The target is the protein-export protein SecB from Betaproteobacteria.

Target sequence: MSDQQAVFSIEKIYVRDFSVEVPHAPQIYLEREAPAISVQIQTTATDVSEGVFEVVVTVTVTAKKEEKVFFLVEAAQAGIFQIKNVPEQEMEPVLAVGCPNILFPYVRETISDAVNRAGFPPVILAPVNFEALYQQRATEQAAATNAAPTSLQ

Starting nanobody (VHH), numbered sequentially along the chain: QVQLVESGGGLVQPGGSLRLSCAASGFTFNLFAMGWFRQDPGKEREFVAALRGVRGITAYADSVKGRFTISRDNAKNTLYLQMNNPKPEDTAVYYCARAQSLSPGLRLEDFAYWGQGTQVTVSS

Here is the predicted structure of the unmutated complex.
């Protein structure tokens, strides 16, 4: 048995944080026109110990018409992953793309169910290109870092 | 446990050079962003340079661009700051830092692990 054997395992999957709000209940249920749906997605990965990581996919769904909020649902779907003896160049893609893809069906179901329990037609999250999302975030953060420090004297 | 240990500080003359080292342990080296910050007494820590990802993308504060170079040695799990042509305003305690998460952010708030610091004094 080689000490180079790759390990990738899912140790746990759990909802880290979850909220459902209908701030204008009960009057909002009298509205006849459908709201516009917006979806925001954020991912993070942190080490718990060497070779063990928590990855979180946070989805926020806001439904509103003009400035009136129909509902707001947020779910932070987490997993603990063991990743050892994986080539260095593959660690970042596994954590930034692979693990989020594993978690996404869970958060899709949680969001759909939560919206339905709030009294609205379910929202089915479209597929997400997590590679593109990660690259977009890196570009935005690089631009902010290259700006002069914002501490004004 | 994440450990960062700086070394290589000291007295340097303007126009000279100095290389700071940061020995890192307790985590997968190169996965998380690492960087150098510096601090004058009574002030907040100030960003100097950072290096992130397996690709080694670098960022520098405007005040040090062209004079300082951040680099690393993966075999030794060591981060470096090469300080060329230092100026008296570069006098500070220099800290090695590692980001808390696999995040593209390089702001002070994104860094959670710090070394003890090493003094750099540029004589006038």
């Amino acid at each position: 048995m080689s000490d180079q054997q790759a390990v990738f395992s899912i140790e746990k999957i759990y909802v880290r944080d979850f909220s459902v709000e209908v701030p204008h209940a009960p009057q909002i249920y009298l509205e006849r026109e459908a709201p516009a749906i917006s979806v925001q997605i954020q991912t993070t990965a942190t080490d718990v110990s060497e070779g063990v990581f928590e990855v979180v996919v946070t989805v926020t769904v806001t439904a509103k018409k003009e400035e009136k909020v129909f509902f707001l649902v947020e779910a932070a779907q987490a997993g603990i992953f063991q990743i050892k003896n994986v080539p260095e160049q593959e660690m970042e893609p596994v954590l930034a793309v692979g693990c989020p893809n594993i978690l996404f069906p869970y958060v899709r179901e949680t969001i759909s169910d939560a919206v339905n329990r709030a009294g609205f037609p379910p929202v089915i999250l479209a597929p997400v290109n997590f590679e593109a999302l990660y690259q977009q975030r890196a570009t935005e953060q690089a631009a902010a870092t290259n700006a002069a420090p914002t501490s004004l004297q | 446990q994440v450990q960062l240990v700086e070394s290589g500080g000291g007295l340097v003359q303007p126009g000279g050079s100095l290389r700071l080292s940061c020995a890192a342990s307790g985590f997968t080296f190169n996965l998380f962003a690492m960087g150098w910050f510096r601090q004058d007494p009574g002030k907040e820590r100030e960003f100097v340079a950072a290096l992130r990802g397996v690709r080694g993308i670098t960022a520098y504060a405007d005040s040090v661009k062209g004079r300082f170079t951040i680099s690393r040695d993966n075999a030794k799990n060591t981060l470096y700051l090469q300080m060329n042509n230092p100026k008296p305003e570069d006098t500070a305690v220099y800290y090695c830092a590692r980001a808390q998460s696999l995040s593209p952010g390089l702001r002070l708030e994104d860094f959670a692990y710090w070394g003890q610091g090493t003094q750099v004094t540029v004589s006038s």

The structures and binding effects described here were all computed, and none was measured.

For the F32Y/G53R/L106K variant, predicted affinity declined sharply against the starting design, which served as the first template. Binder F32 in CDR1 had packed on target D47 and F53, binder G53 in CDR2 had grazed target E92, and binder L106 in CDR3 had rested on target T145. The variant had no reliable pose, and none of the swaps could be blamed individually.

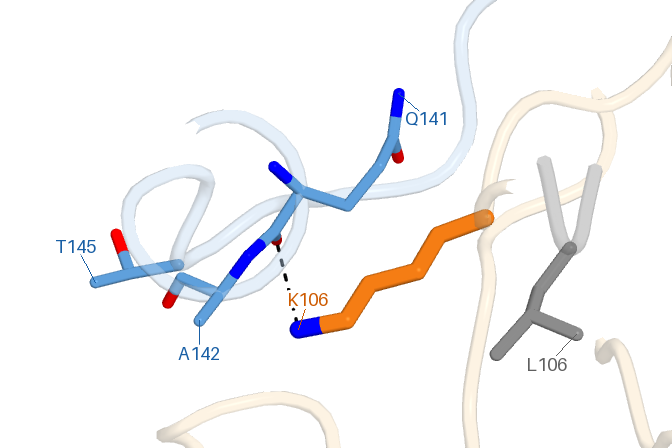
Binder swap L106K near target Q141, A142 and T145, with the old side chain gray, the new one orange and target residues blue. Dashes in these pictures mark polar contacts in a single prediction; the text counts only contacts that most of the models share.

Here is what G53K/L102D/L106Y did in the prediction: it lowered affinity greatly, leaving no dependable pose. Binder L102 had made a backbone-to-backbone hydrogen bond with target A45 and packed on A45, E92 and L95. Aspartate there would put a negative charge by nonpolar side chains and an acid, a plausible liability, although the swaps at binder 53 and 106 may also have contributed.

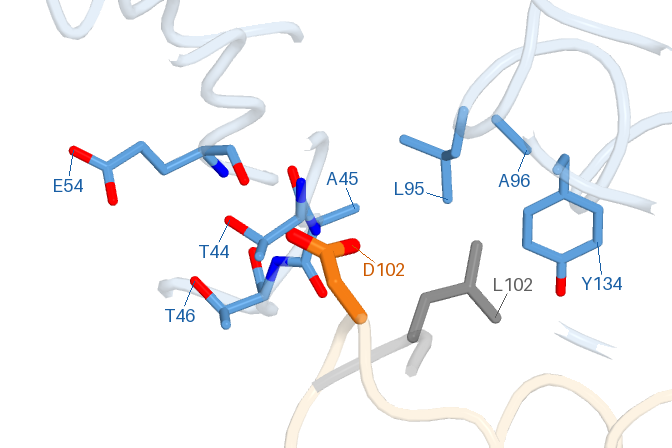
Binder L102D, with the variant laid onto the earlier pose, near target A45, T46 and L95.

The computed estimate was that N30S left binding about unchanged. Serine in CDR1 kept the hydrogen bond that asparagine had made to target E88, suggesting that either small donor could serve. The pose shifted, with binder L31 losing its packing on target L95, and binder P104 on target R137 and Q141. The template was not replaced.

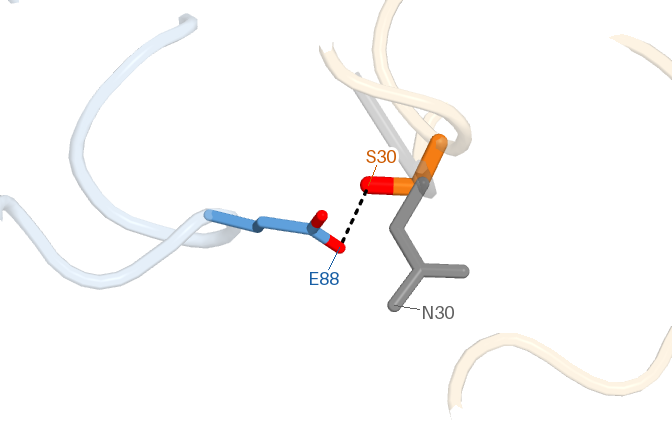
Binder N30S beside target E88.

Predicted affinity following L31F turned out far lower. Binder L31 in CDR1 had nestled against target F53, M91, E92 and L95, a largely nonpolar patch, and with phenylalanine no credible pose emerged. Since this swap came alone and kept the side chain hydrophobic, the likely trouble was a rigid ring too large for the space.

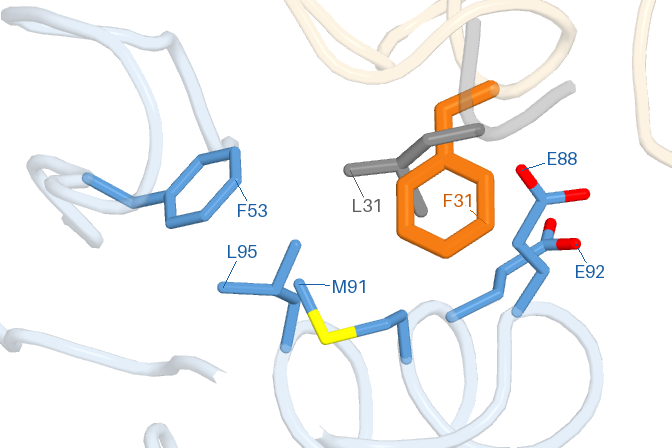
Binder L31F among target F53, E88, M91, E92 and L95.

For the R52T variant, modelled affinity held roughly steady. Binder R52 in CDR2 had only brushed target A138 and Q141, and threonine made no lasting contact as the pose moved. The long, charged side chain therefore seemed dispensable, but this swap was not kept.

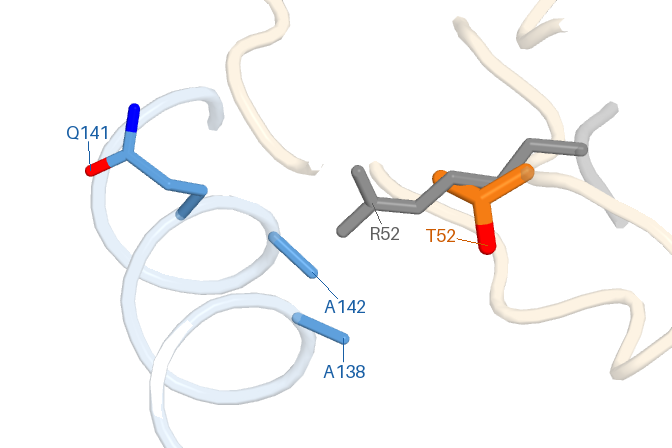
Binder R52T near target A138, Q141 and A142.

What R52I did was raise predicted affinity, and this variant became the template. Like threonine, isoleucine had no consistent contact with the target. The pose shifted and binder P104 stopped packing on target Q141, so the contacts did not explain the gain. Because threonine had not helped, removing arginine seemed insufficient, and the larger nonpolar branch may have supported the binder's own loops.

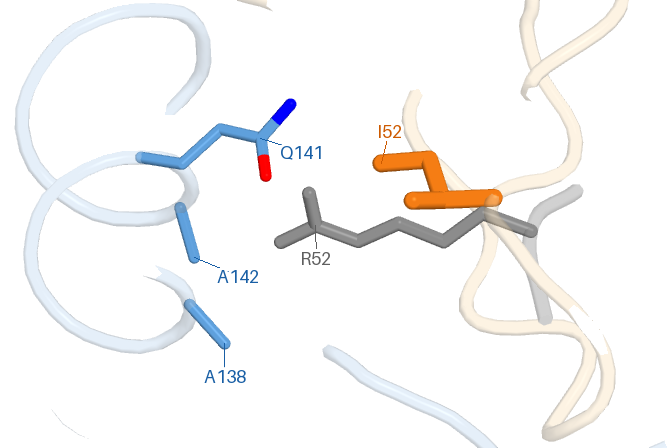
Binder R52I near target A138, Q141 and A142.

The prediction for L31G was that binding stayed about the same. Glycine gave up leucine's packing on target F53, M91, E92 and L95, retaining just a light touch on E92. In the shifted pose, binder T28 packed on and hydrogen-bonded to target E50, and binder F29 settled on target F53, while binder V54 left target Q89. Neighbors apparently compensated for the missing side chain, so position 31 seemed to tolerate a gap better than extra bulk. The template kept leucine.

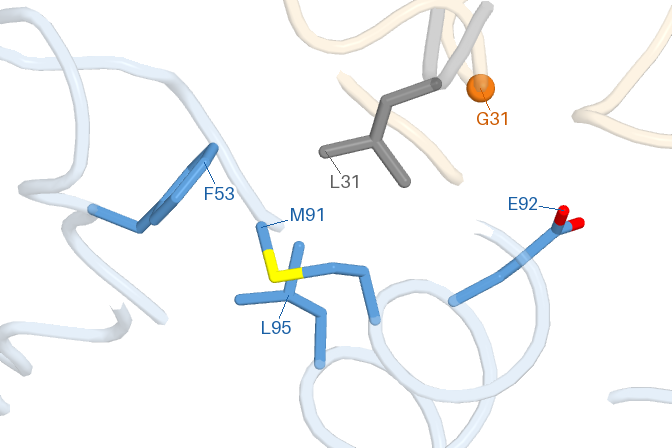
Binder L31G beside target F53, M91, E92 and L95.

Computed affinity following Q100K/S103G/L106F turned out essentially unchanged. In CDR3, binder positions 100 and 103 still only skimmed target T46 and Q141, respectively. F106 packed on target T145, where the template's leucine had no stable contact, and binder P104 regained its packing on Q141 as the pose shifted. The added contacts brought no net benefit, and the swaps were dropped.

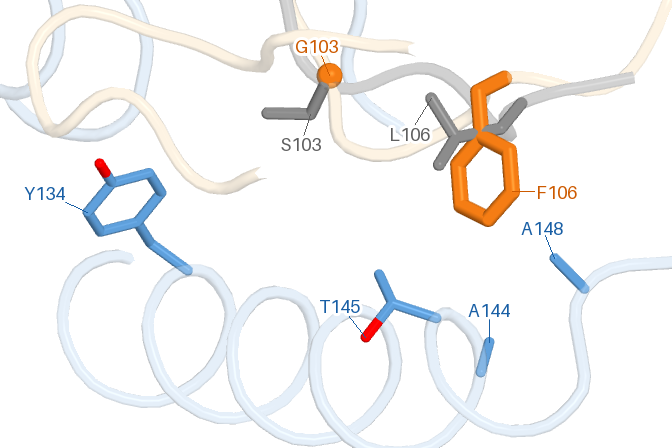
Binder L106F and S103G near target Y134, A144, T145 and A148.

For the F29L/L31F/S103F variant, expected affinity fell steeply and no pose could be trusted. In the template, binder F29 had no regular target contact and S103 barely reached target Q141. L31F had already been damaging alone and could account for the loss, so little was learned about its companions.

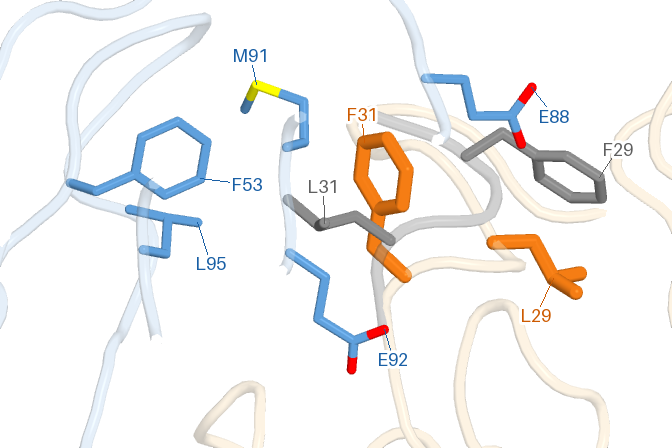
Binder L31F and F29L near target F53, M91, E92 and L95.

Here is what L31F/T58P/L102I did to modelled affinity: it lowered it heavily, with no convincing pose. Binder T58 in CDR2 had made no steady target contact, though proline could have constrained its backbone. Isoleucine preserved the nonpolar character of binder 102, which faced target A45 and L95, but could not be judged alongside L31F.

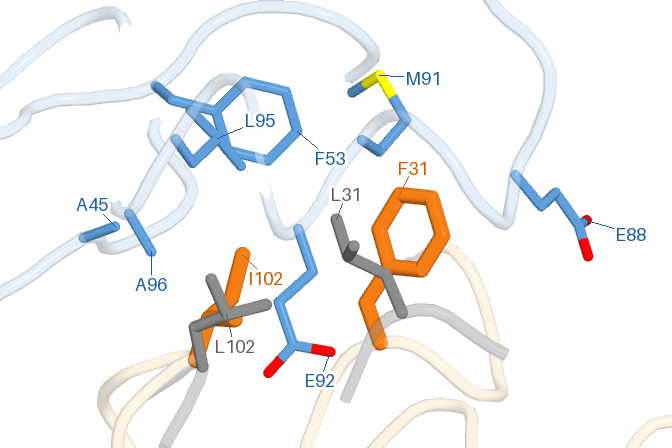
Binder L102I and L31F near target A45, F53, M91 and L95.

The calculation suggested that L31F/P104T/G105R weakened binding greatly. Binder P104 had made a backbone hydrogen bond to target Q141, while G105 had no persistent contact. Replacing proline and glycine together could reshape CDR3, but L31F was again a sufficient explanation for the lack of a settled pose.

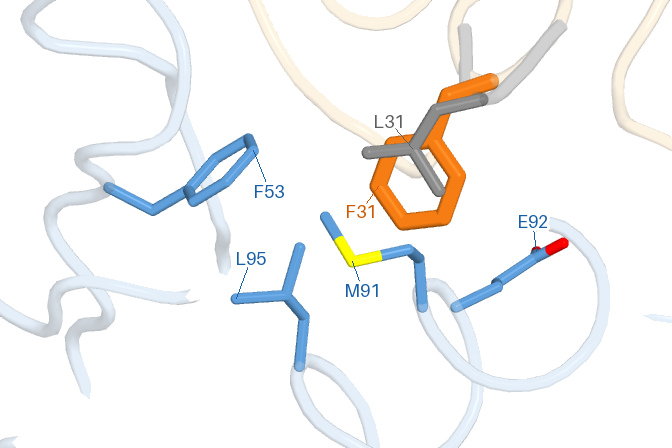
Binder L31F against target F53, M91, E92 and L95.

Predicted affinity following T28N/S101T/L102V turned out higher, and all three swaps entered the template. Binder T101 packed on target T46, where serine had only grazed A45 and T46. V102 kept the backbone hydrogen bond to target A45 and the packing on A45 and L95. Binder 28 remained peripheral, exchanging light contact with target E88 for E50 and G51 while staying near F53 and M91. The pose shifted, and binder F32 stopped packing on target F53.

Threonine and valine branch at the beta carbon and favor an extended backbone, which may have suited pairing with the target strand at A45. No variant separated the swaps, however, so the credit belonged to the set.

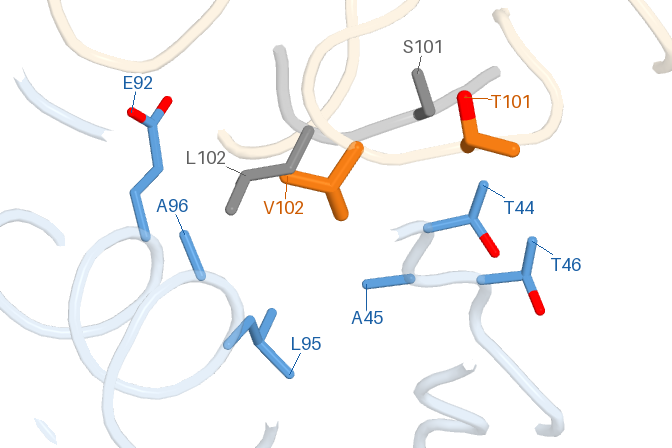
Binder L102V and S101T near target T44, A45, T46 and L95.

For the G26L variant, computed affinity declined sharply. Binder G26 in CDR1 had lightly touched target E50, whereas leucine made no steady contact. The pose moved and binder F27 gained packing on target S49 and E50, so lost contacts hardly explained the result. Glycine can adopt backbone angles that leucine resists, and the loop may have needed that freedom.

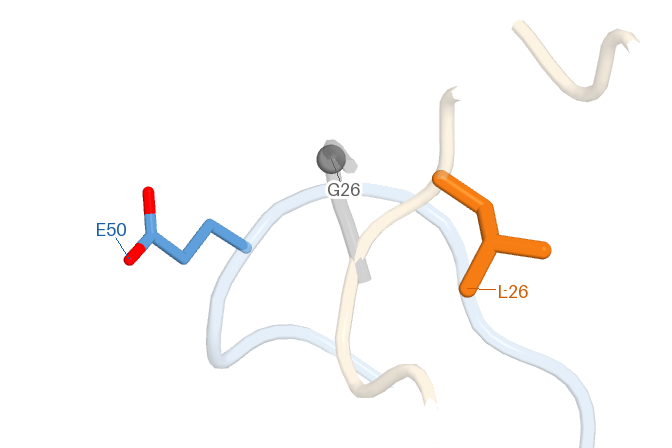
Binder G26L near target E50.

What F32R/I57V/Y113L did was lower predicted affinity greatly, leaving the pose unresolved. Binder F32 had packed on target D47, binder Y113 had brushed that same residue, and binder I57 had skimmed target A142 and T145. Arginine near an aspartate might look attractive, but binder R98 already formed a salt bridge with D47. Crowded positive charges or the loss of aromatic support were possible causes that this combination could not distinguish.

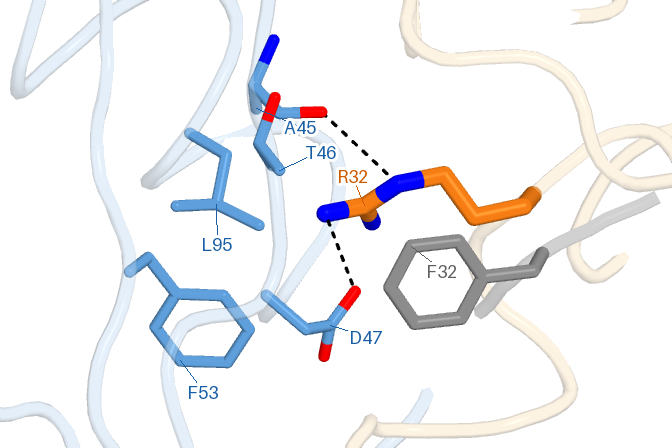
Binder F32R near target A45, T46, D47 and F53.

The model's estimate was that F27A/N30L/A59Y weakened binding by a wide margin. Binder L30 still packed on target E88 but could not supply asparagine's hydrogen bond. Binder 27 lost its faint contact with target D47 and E50, and binder 59 with target L152, while binder N28 gained packing on target F53. Losing the bond to E88 was a reasonable suspect, since serine had preserved both the bond and predicted affinity, but removing the ring at 27 could also have unsettled CDR1.

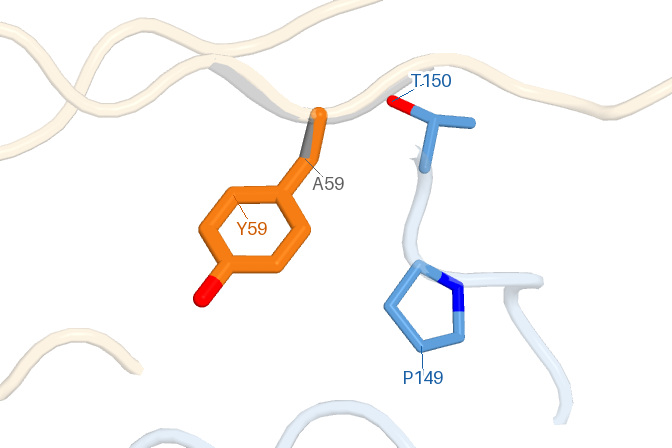
Binder A59Y near target P149 and T150, with the old binder laid onto the new pose.

Modelled affinity following L31E/G53F/Y113F turned out far lower, without a reliable pose. Glutamate at binder 31 would bring a charge to the patch around target M91 and L95, with like-charged E92 close by. Phenylalanine at binder 53 added bulk where glycine had just touched target E92, and binder 113 lost its hydroxyl near target D47. Any of these might have mattered.

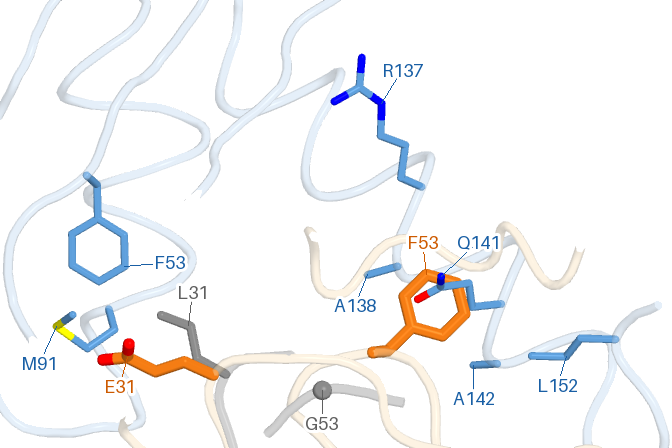
Binder L31E and G53F, with the variant laid onto the earlier pose, near target F53, M91, R137, A138 and Q141.

For the L31Y/V102S/P104S variant, expected affinity dropped steeply, and no well-defined pose was found. Tyrosine at binder 31 plausibly met the same size limit as phenylalanine. Serine at binder 102 could in principle keep the backbone bond to target A45, but offered little nonpolar surface to target L95. Binder P104 had only grazed target Q141, though it may have stiffened CDR3. These effects could not be separated.

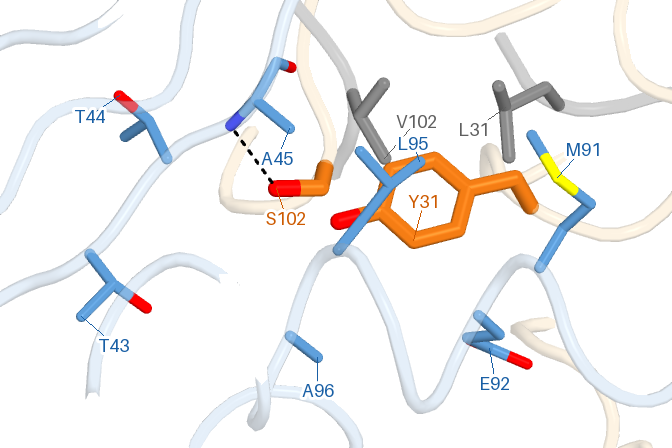
Binder L31Y and V102S near target A45, M91, E92 and L95.

Here is what F27W did in the prediction: it lowered affinity. Binder F27 had barely met target D47 and E50, whereas tryptophan hydrogen-bonded to D47 and packed on D47, S49 and E50. Binder K65 gained a hydrogen bond to the backbone of target N146, binder Q100 a backbone-to-backbone bond with D47, and binder L108 packing on target S151. Meanwhile, binder L31 lost its packing on target E92, and binder V54 its backbone hydrogen bond to that residue. The new contacts may not have repaid this loosening at the helix, and the swap was left out.

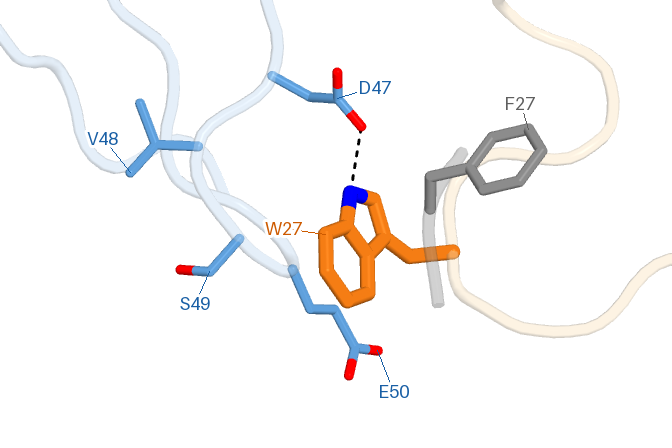
Binder F27W beside target D47, V48, S49 and E50.

The best design overall was T28N/R52I/S101T/L102V, which had a confidently modelled interface and far stronger predicted binding than the start.

Final sequence: QVQLVESGGGLVQPGGSLRLSCAASGFNFNLFAMGWFRQDPGKEREFVAALIGVRGITAYADSVKGRFTISRDNAKNTLYLQMNNPKPEDTAVYYCARAQTVSPGLRLEDFAYWGQGTQVTVSS

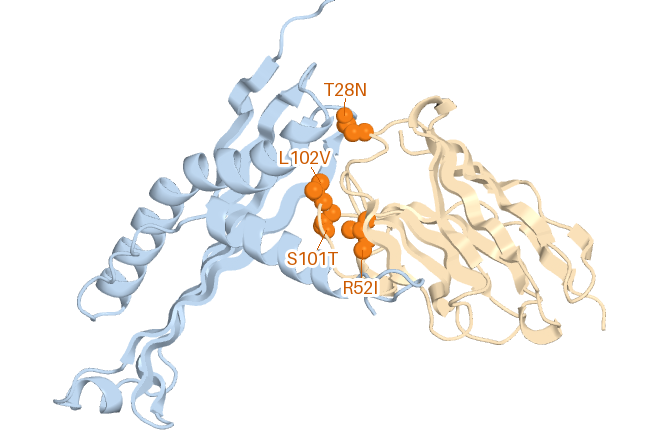
The final complex, with the target pale blue, the binder pale orange and side chains that differ from the start as orange spheres.

The predictions favored a binder that held both the target strand from A45 to D47 and the helix from E88 to L95. At the strand, they favored a compact nonpolar residue at binder 102, bonded through its backbone to target A45 and packed on A45 and L95, with threonine at 101 against target T46. Binder F32 packed on target D47, and R98, which was never varied, supplied the salt bridge.

At the helix, the predictions favored a small hydrogen-bond donor at binder 30 for target E88 and leucine at 31 against target F53, M91, E92 and L95, although glycine was tolerated. Binder V54 packed on target E88 and Q89 and made a backbone hydrogen bond to E92. Away from direct contact, isoleucine was preferred at binder 52.

The clearest things to avoid were phenylalanine at binder 31, leucine in place of G26 and tryptophan at 27. Tyrosine or glutamate at 31, polar residues at 102, large residues at 53 and replacements for F32 were also suspect, but were tested only in combinations. Extra contacts at the edge of the interface did not by themselves improve predicted binding.